Reading a minibinder interface on RusA, substitution by substitution

RusA is an endodeoxyribonuclease, a bacterial enzyme that cuts four-way DNA junctions. The site considered here runs along a helix from N36 to N47, continues into the loop carrying K48, K51 and P52, and takes in nearby D6, A90, G91 and I92.

Target sequence: MHFYIDMKLPSLNEYINACRSSRYGGATFKAGIEDNIIHFIHKACLNKTLKPMGETPCELVITFFERTKKRDVDNIQSSVKFILDALQKAGILKNDSRRYVKQIYSTVKDADENRVLVEFANVE

The starting design is a helical minibinder of 79 residues: DESEERQIDVLFRHFKALLKLNPKAVDEYLEKGKYSPKERKRFKKLYKELKKAGDSLSREQFKKLLKKYYGFEDEPDDQ

Computed backbone of the complex, before any changes:
């Protein structure tokens, strides 16, 4: 099962800048990003491509599609944290501990549009 | 089957929260999720039916409407 986030997720530097901008800048930025991701999670649930994991452990495979080559891979992949927090808030994951999320594989690929593919692999 | 029931529970909680918002919030919700015109039409049909039930919306009513518009399978033994 899987879902797409049809947007460009922020870099680590953008999050840090929000944290420095005001007393609540980081929390507001994080909540906004997570809310956006949750919209795509709920759409995927409606379309039956995504279901709550319950107690079942998984591995996550996350592909960041980048329209340009300007952003460093580590800054791009930092958004995995927002994805995990959104999945918990939406009730797809119970939590992101190693009991439920055994591994995260993340890659960056060149593409015509910015988006993120999140796939769930079974753990046998 | 248990995973589909959990999915229905997640969606039920989500739609109940959405029904408490003003009607203009539905358009903003659909915009943020980048729903296509066809997807928005389907979503709005479901939303309108749920709105008719209001605060008395049951999980069973929600399941039936979800099946009608999104093709979720009814549990045959929930009688």
């Amino acid at each position: 099962m899987h879902f797409y986030i049809d947007m460009k997720l922020p870099s680590l530097n953008e999050y840090i800048n929000a944290c420095r901008s005001s007393r609540y800048g980081g929390a507001t930025f994080k909540a906004g990003i997570e809310d956006n991701i949750i919209h795509f999670i709920h759409k995927a649930c409606l379309n039956k491509t995504l279901k709550p994991m319950g107690e079942t452990p998984c591995e996550l495979v996350i592909t960041f599609f980048e329209r340009t080559k300007k952003r460093d891979v580590d800054n791009i992949q930092s958004s995995v944290k927002f994805i995990l927090d959104a999945l918990q808030k939406a009730g797809i994951l119970k939590n992101d501990s190693r009991r439920y999320v055994k591994q995260i594989y993340s890659t960056v690929k060149d593409a015509d549009e910015n988006r993120v593919l999140v796939e769930f692999a079974n753990v046998e | 089957d248990e995973s589909e029931e959990r999915q229905i529970d997640v969606l039920f909680r989500h739609f109940k929260a959405l029904l408490k918002l003003n009607p203009k919030a539905v358009d903003e919700y659909l915009e943020k999720g980048k729903y296509s015109p066809k997807e928005r039409k389907r979503f709005k049909k479901l939303y309108k039916e749920l709105k008719k039930a209001g605060d008395s919306l049951s999980r069973e009513q929600f399941k039936k409407l979800l099946k009608k518009y999104y093709g979720f399978e009814d549990e045959p033994d929930d009688q």

All structures and outcomes here come from model predictions, and none from experiment. Each new design is compared with the working design, the best one up to that point.

The first design combines R6->D, F15->H, L66->G and Y70->K. The binder's R6 rests on target P52 and G54, its F15 and Y70 lie against target L46, and its L66 grazes that same leucine. The calculation strongly disfavors the set, and the start is kept. No reliable binding pose emerges. Stripping hydrophobic side chains from around the leucine is a plausible cause, as is putting glycine in a helix, but the effects cannot be separated.

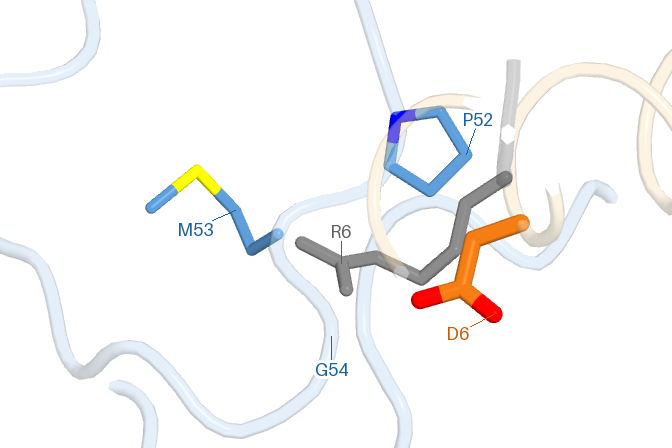
R6->D near target P52, M53 and G54, with the old side chain in gray, the new one in orange and target residues in blue. Only one of the repeated predictions is pictured each time, with dashes for its possible hydrogen bonds; a bond that most other predictions lack is treated as absent in the text.

Next come S3->G and V10->I, both in the binder's first helix. S3 brushes target K51 and P52, while V10 only just reaches target P52, A90 and G91. The pair is predicted to be helpful and enters the working design. I10 now sits against target P52 and G91, and G3 stays marginal. The binder's D1 gains a salt bridge to target K51, though its R6 leaves target G54 and its K34 loses a hydrogen bond to the backbone of target D6. Isoleucine's extra carbon may fill a small gap, but neither substitution is tested alone.

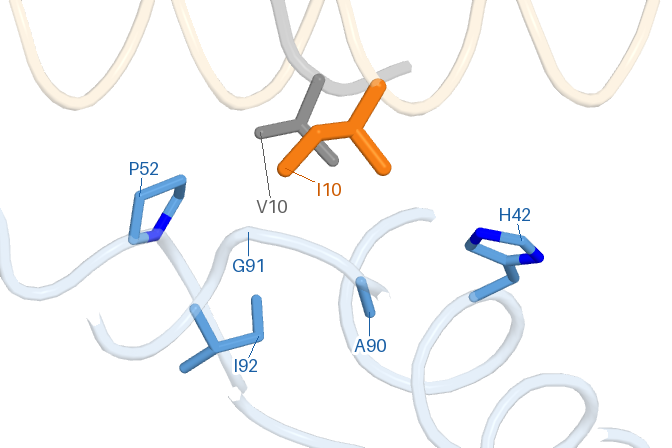
V10->I beside target P52, A90, G91 and I92.

K32->R alters a residue in the second helix that lightly touches target N36, H39 and F40. The calculation is indifferent, so lysine stays. The arginine does settle against target H39, but exchanging one long, positive side chain for another seems to add little.

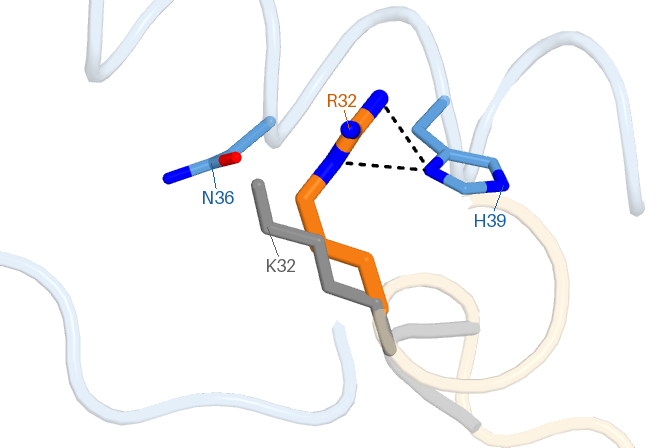
K32->R with target N36 and H39.

The following design carries Q7->A, L19->I, G33->I and K34->G. In the binder, Q7 hydrogen bonds to the backbone of target C45 and L50 and leans on K51 and P52, while L19 makes no lasting contact. G33 and K34 both bond to target K43 through their backbones, and K34 also lies against target D6 and F40. Together the substitutions are predicted to be harmless but no help, and none is kept. I33 adds packing on target H39 and K43, whereas A7 and G34 make only faint contact and the binder's E39 loses a salt bridge to target K43. Gains and losses may cancel.

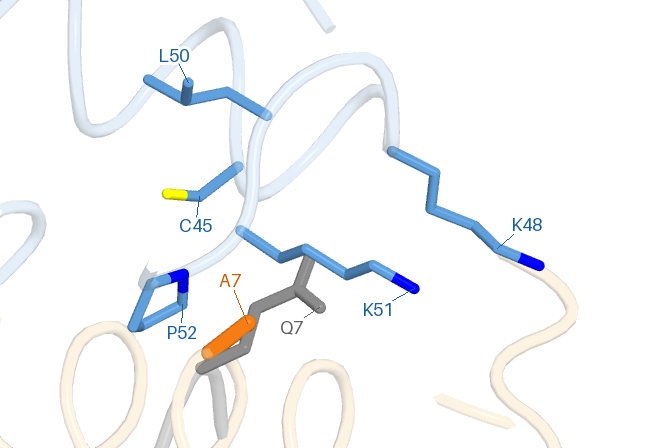
Q7->A next to target C45, L50, K51 and P52.

I10->K, L11->M, E39->D and Y70->F arrive together. The binder's I10 covers target P52 and G91, its L11 meets target C45 and L46, its E39 pairs with target K43, and its Y70 rests on target L46. This combination is predicted to be very harmful and is dropped. The model cannot place the binder with confidence. A charge on a nonpolar patch or a shortened acid could be responsible, as could the other substitutions.

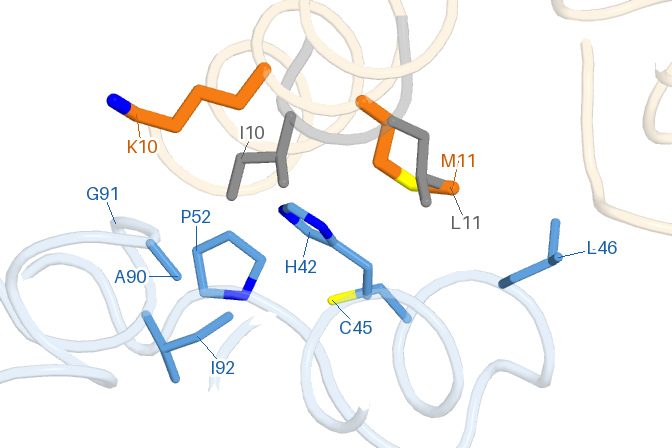
I10->K and L11->M, overlaid on the earlier pose, with target H42, C45, L46 and P52.

Y70->F by itself removes just the hydroxyl from the fourth-helix ring that lies on target L46. It is strongly disfavored by the calculation, and tyrosine remains. F70 touches target C45 as well as L46, but the binder shifts. Some contacts form elsewhere, while the first helix end of the interface loses the bonds from binder D1 to target K51 and from binder Q7 to target C45. The hydroxyl may help set the pose, although it has no evident bond to the target that would explain this.

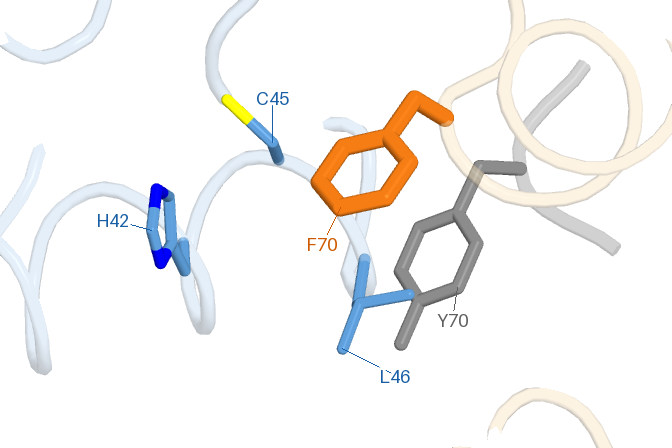
Y70->F with target H42, C45 and L46, the old binder overlaid on the new pose.

G33->I now appears alone, at the end of the second helix, where glycine offers only a backbone hydrogen bond to target K43. The calculation favors it, and it joins the working design. In place of that bond, the isoleucine nestles against target H39, F40 and K43. The binder's K32 gains a hydrogen bond to target N36 and its K34 regains the one to target D6, though its F43 leaves target L46. A branched hydrophobic side chain probably suits these rings and the lysine's carbon stem, covering surface that glycine leaves open.

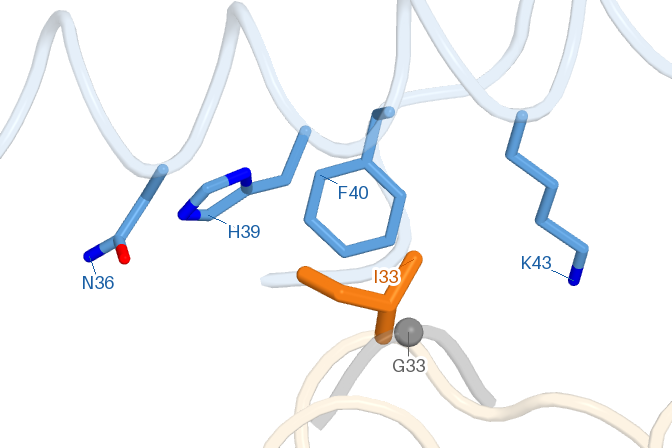
G33->I among target N36, H39, F40 and K43.

H14->F replaces a first-helix histidine that both touches and hydrogen bonds to target H42. The prediction is that this is harmful, so histidine is retained. Phenylalanine keeps the packing but cannot make the bond, and the binder's K34 and E39 both lose their links to target K43. Those polar losses may outweigh the return of binder F43 to target L46.

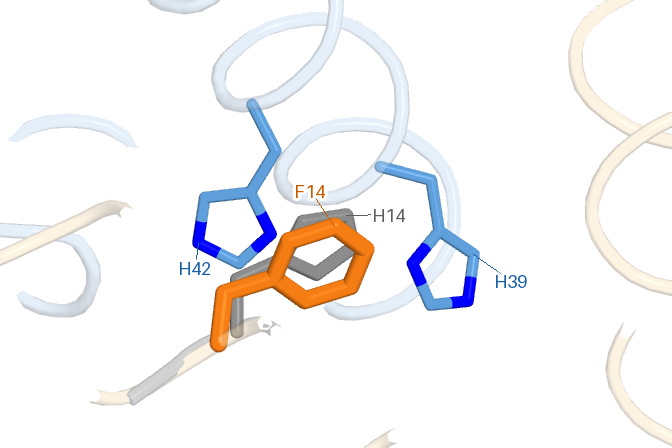
H14->F facing target H39 and H42.

In the third helix, E39->K reverses the charge of the binder residue that forms a salt bridge with target K43. The calculation disfavors this heavily, and it is set aside. The new lysine finds no stable partner, and the backbone bond from binder K34 to target K43 also goes. Most likely an attraction has turned into a repulsion.

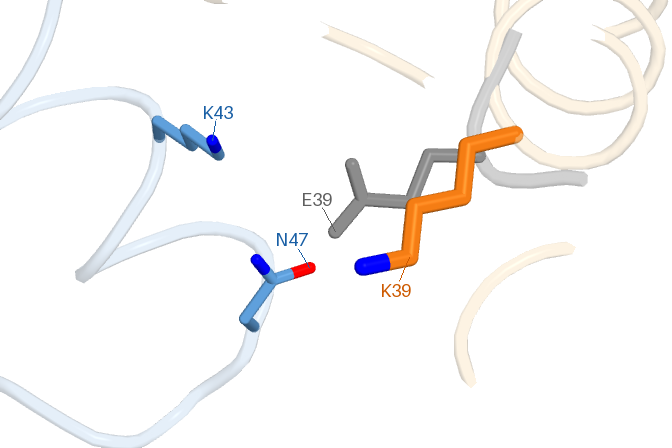
E39->K near target K43 and N47.

Y35->M and F72->Y change two binder loops, where Y35 lies along target K43 and F72 contacts target L46 and K48. The pair is predicted to do considerable harm and is not carried forward. M35 hardly reaches the target. Y72 gains a hydrogen bond to the backbone of target C45 but leaves target L46, and the binder's E39 loses its salt bridge. The new bond apparently cannot make up for the lost contacts, though either substitution could be the cause.

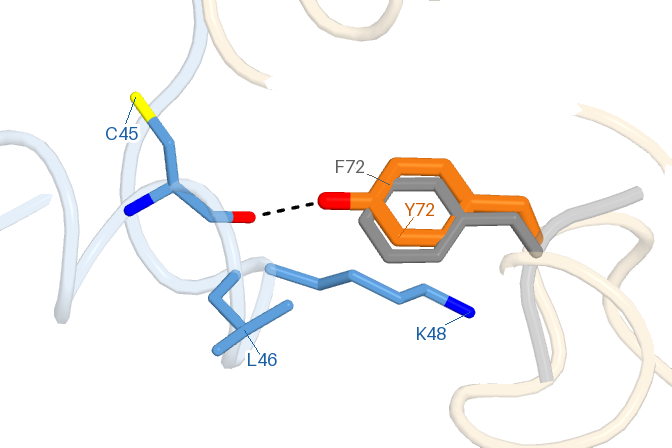
F72->Y with target C45, L46 and K48.

Another design groups Q7->A, H14->F, K32->R and K67->V. The binder's Q7 bonds to the backbone of target C45 and L50, its H14 to target H42 and its K32 to target N36, while its K67 has no regular contact. The group is favored by the calculation and becomes the working design. A7 rests on target K51, F14 lies on target H42, R32 keeps the bond to target N36, and V67 stays clear. Elsewhere, binder E4 forms a salt bridge with target K48, binder L11 reaches target H42, and binder F43 returns to target L46. Perhaps the smaller alanine lets the first helix settle differently. No single substitution can take the credit, and since H14->F alone was disfavored, context evidently matters.

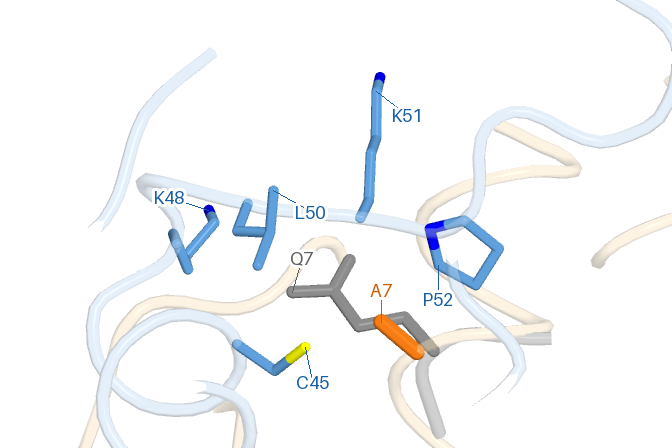
Q7->A alongside target C45, K48, K51 and P52.

F14->L, E39->W, F72->Q and E73->W follow. The binder's F14 sits on target H42, its E39 pairs with target K43, its F72 touches target L46 and K48, and its E73 has no steady partner. The predicted harm is large, and the working design stands. The pose moves, with W39 on target H39 and W73 on target H39, F40 and K43, while L14 and Q72 lose contact. The tryptophans seem to find new surface at the expense of the established interface.

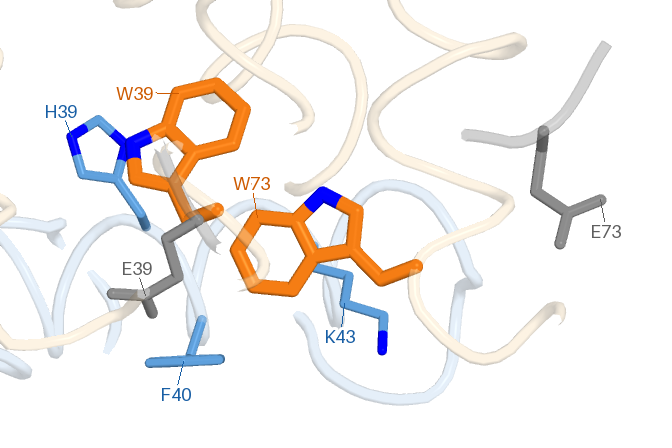
E73->W and E39->W with target H39, F40 and K43, the old binder overlaid on the new pose.

L46->F changes the binder's own L46, in its third helix, which skims the target leucine of the same number. It is predicted to be harmless, without a gain that would earn it a place. The phenylalanine makes no persistent target contact, suggesting a peripheral position.

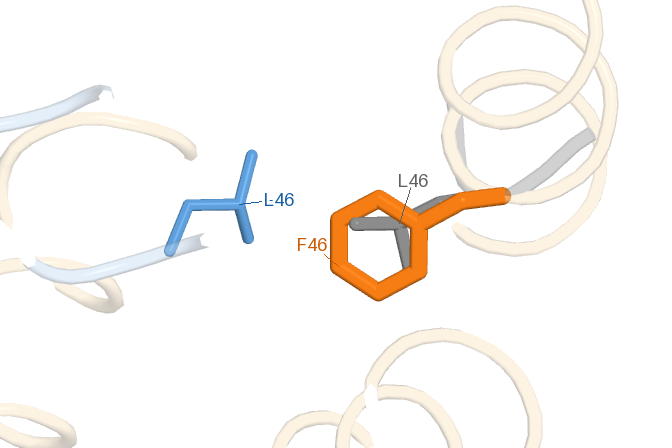
Binder L46->F near target L46.

The next design brings I10->M, L11->Y, R32->Q and E39->Q. The binder's I10 touches target P52, and its L11 fits against target H42, C45 and L46. Its R32 bonds to target N36 and its E39 to target K43. The calculation comes down firmly against the set, which is discarded. No dependable pose is found. Tyrosine may crowd the leucine's space, and glutamine cannot form a salt bridge, but both explanations remain guesses.

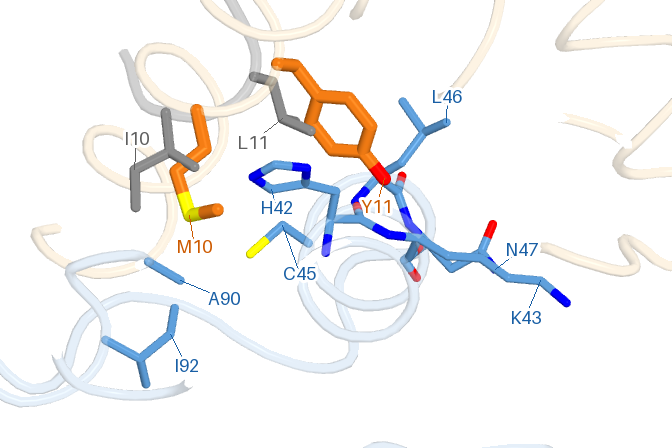
L11->Y and I10->M, overlaid on the earlier pose, with target H42, C45, L46 and I92.

R6->Q takes the charge off a first-helix residue lying against target P52. The calculation shows no real preference, and arginine stays. Glutamine makes the same contact, so the charge appears unimportant.

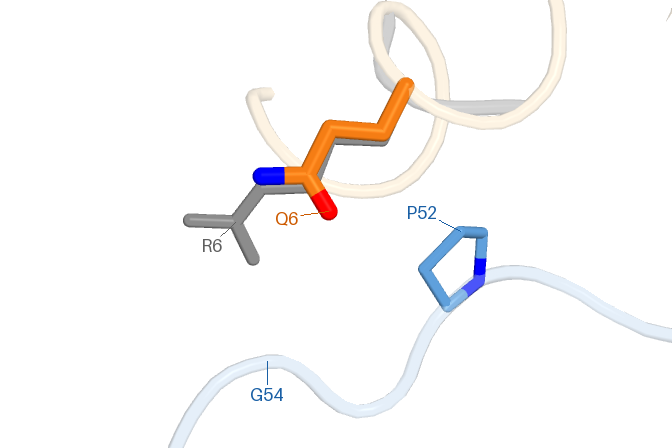
R6->Q beside target P52 and G54.

R32->T, I33->V, Y70->F and F72->L touch both ends of the site. The binder's R32 bonds to target N36, and its I33 covers target H39, F40 and K43. Its Y70 and F72 meet target L46, with F72 also on target K48. This design is sharply disfavored and left behind. V33 and F70 keep their contacts, but T32 loses the hydrogen bond and L72 slips off target L46, as does binder F15. The bonds from binder E39 and G71 vanish too. Y70->F is a suspect given its earlier result, though thinner packing overall may contribute.

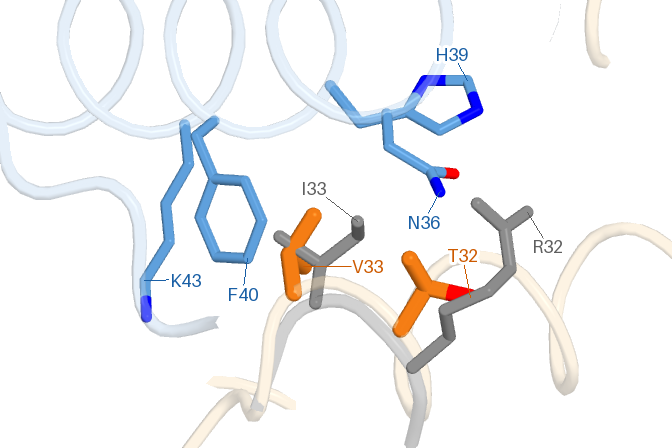
I33->V and R32->T with target N36, H39, F40 and K43.

R6->L puts a hydrophobic side chain where the binder's arginine meets target P52. The effect is predicted to be neutral, and the working design is unchanged. Leucine rests on the proline just as arginine and glutamine do, so a few carbons may be all this contact needs.

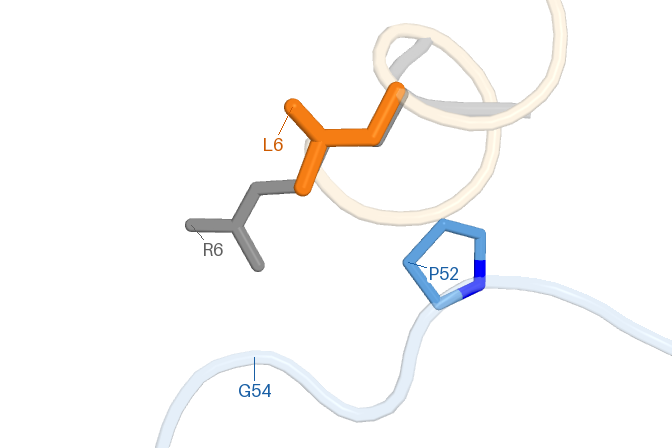
R6->L beside target P52 and G54.

A7->S and E39->Y replace the binder alanine on target K51 and the binder glutamate paired with target K43. The calculation finds the pair very harmful, and neither is adopted. The binder has no convincing placement. Losing the glutamate would fit the other results at that position, but serine, a poorer helix former than alanine, may share the blame.

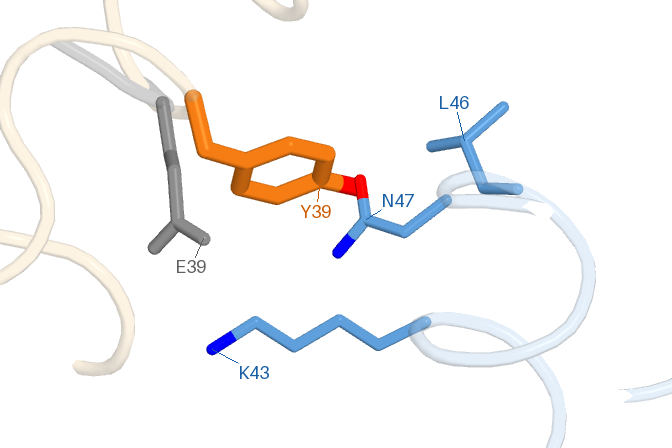
E39->Y, overlaid on the earlier pose, with target K43, L46 and N47.

The best design overall carries S3->G, Q7->A, V10->I, H14->F, K32->R, G33->I and K67->V. The calculation favors it over the start by a wide margin and is confident in its interface.

Final sequence: DEGEERAIDILFRFFKALLKLNPKAVDEYLERIKYSPKERKRFKKLYKELKKAGDSLSREQFKKLLVKYYGFEDEPDDQ

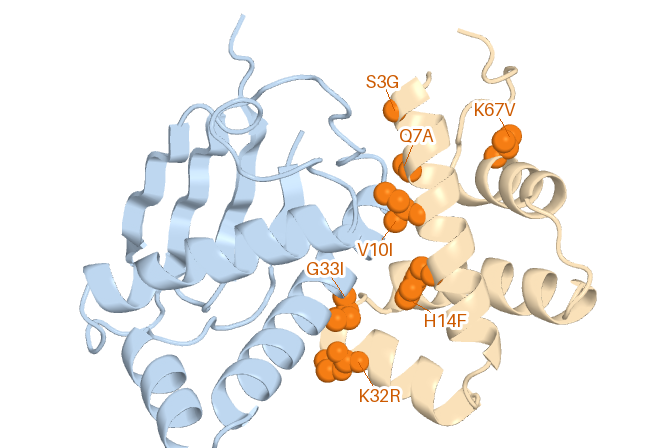
The final complex, with the target in pale blue, the binder in pale orange and side chains that differ from the start as orange spheres.

On this target, the predictions favor a hydrophobic cluster around target L46, supplied by the binder's L11, F15, F43, Y70 and F72, with tyrosine preferred to phenylalanine at 70. They favor a branched hydrophobic residue at binder position 33, against target H39, F40 and K43. Binder I10 on target P52 and binder F14 on target H42 also belong to the best design, but each was favored only alongside other substitutions.

Around that core, the predictions favor acids facing the target's lysines: binder D1 at K51, E4 at K48 and especially E39 at K43. Every design that replaces E39 fares much worse, although only the charge reversal is tested alone. Binder position 6 accepts arginine, glutamine or leucine, position 32 lysine or arginine, and position 46 leucine or phenylalanine. The predictions argue against placing positive charge opposite target K43, thinning the packing around target L46, or trading established contacts for bulky new ones.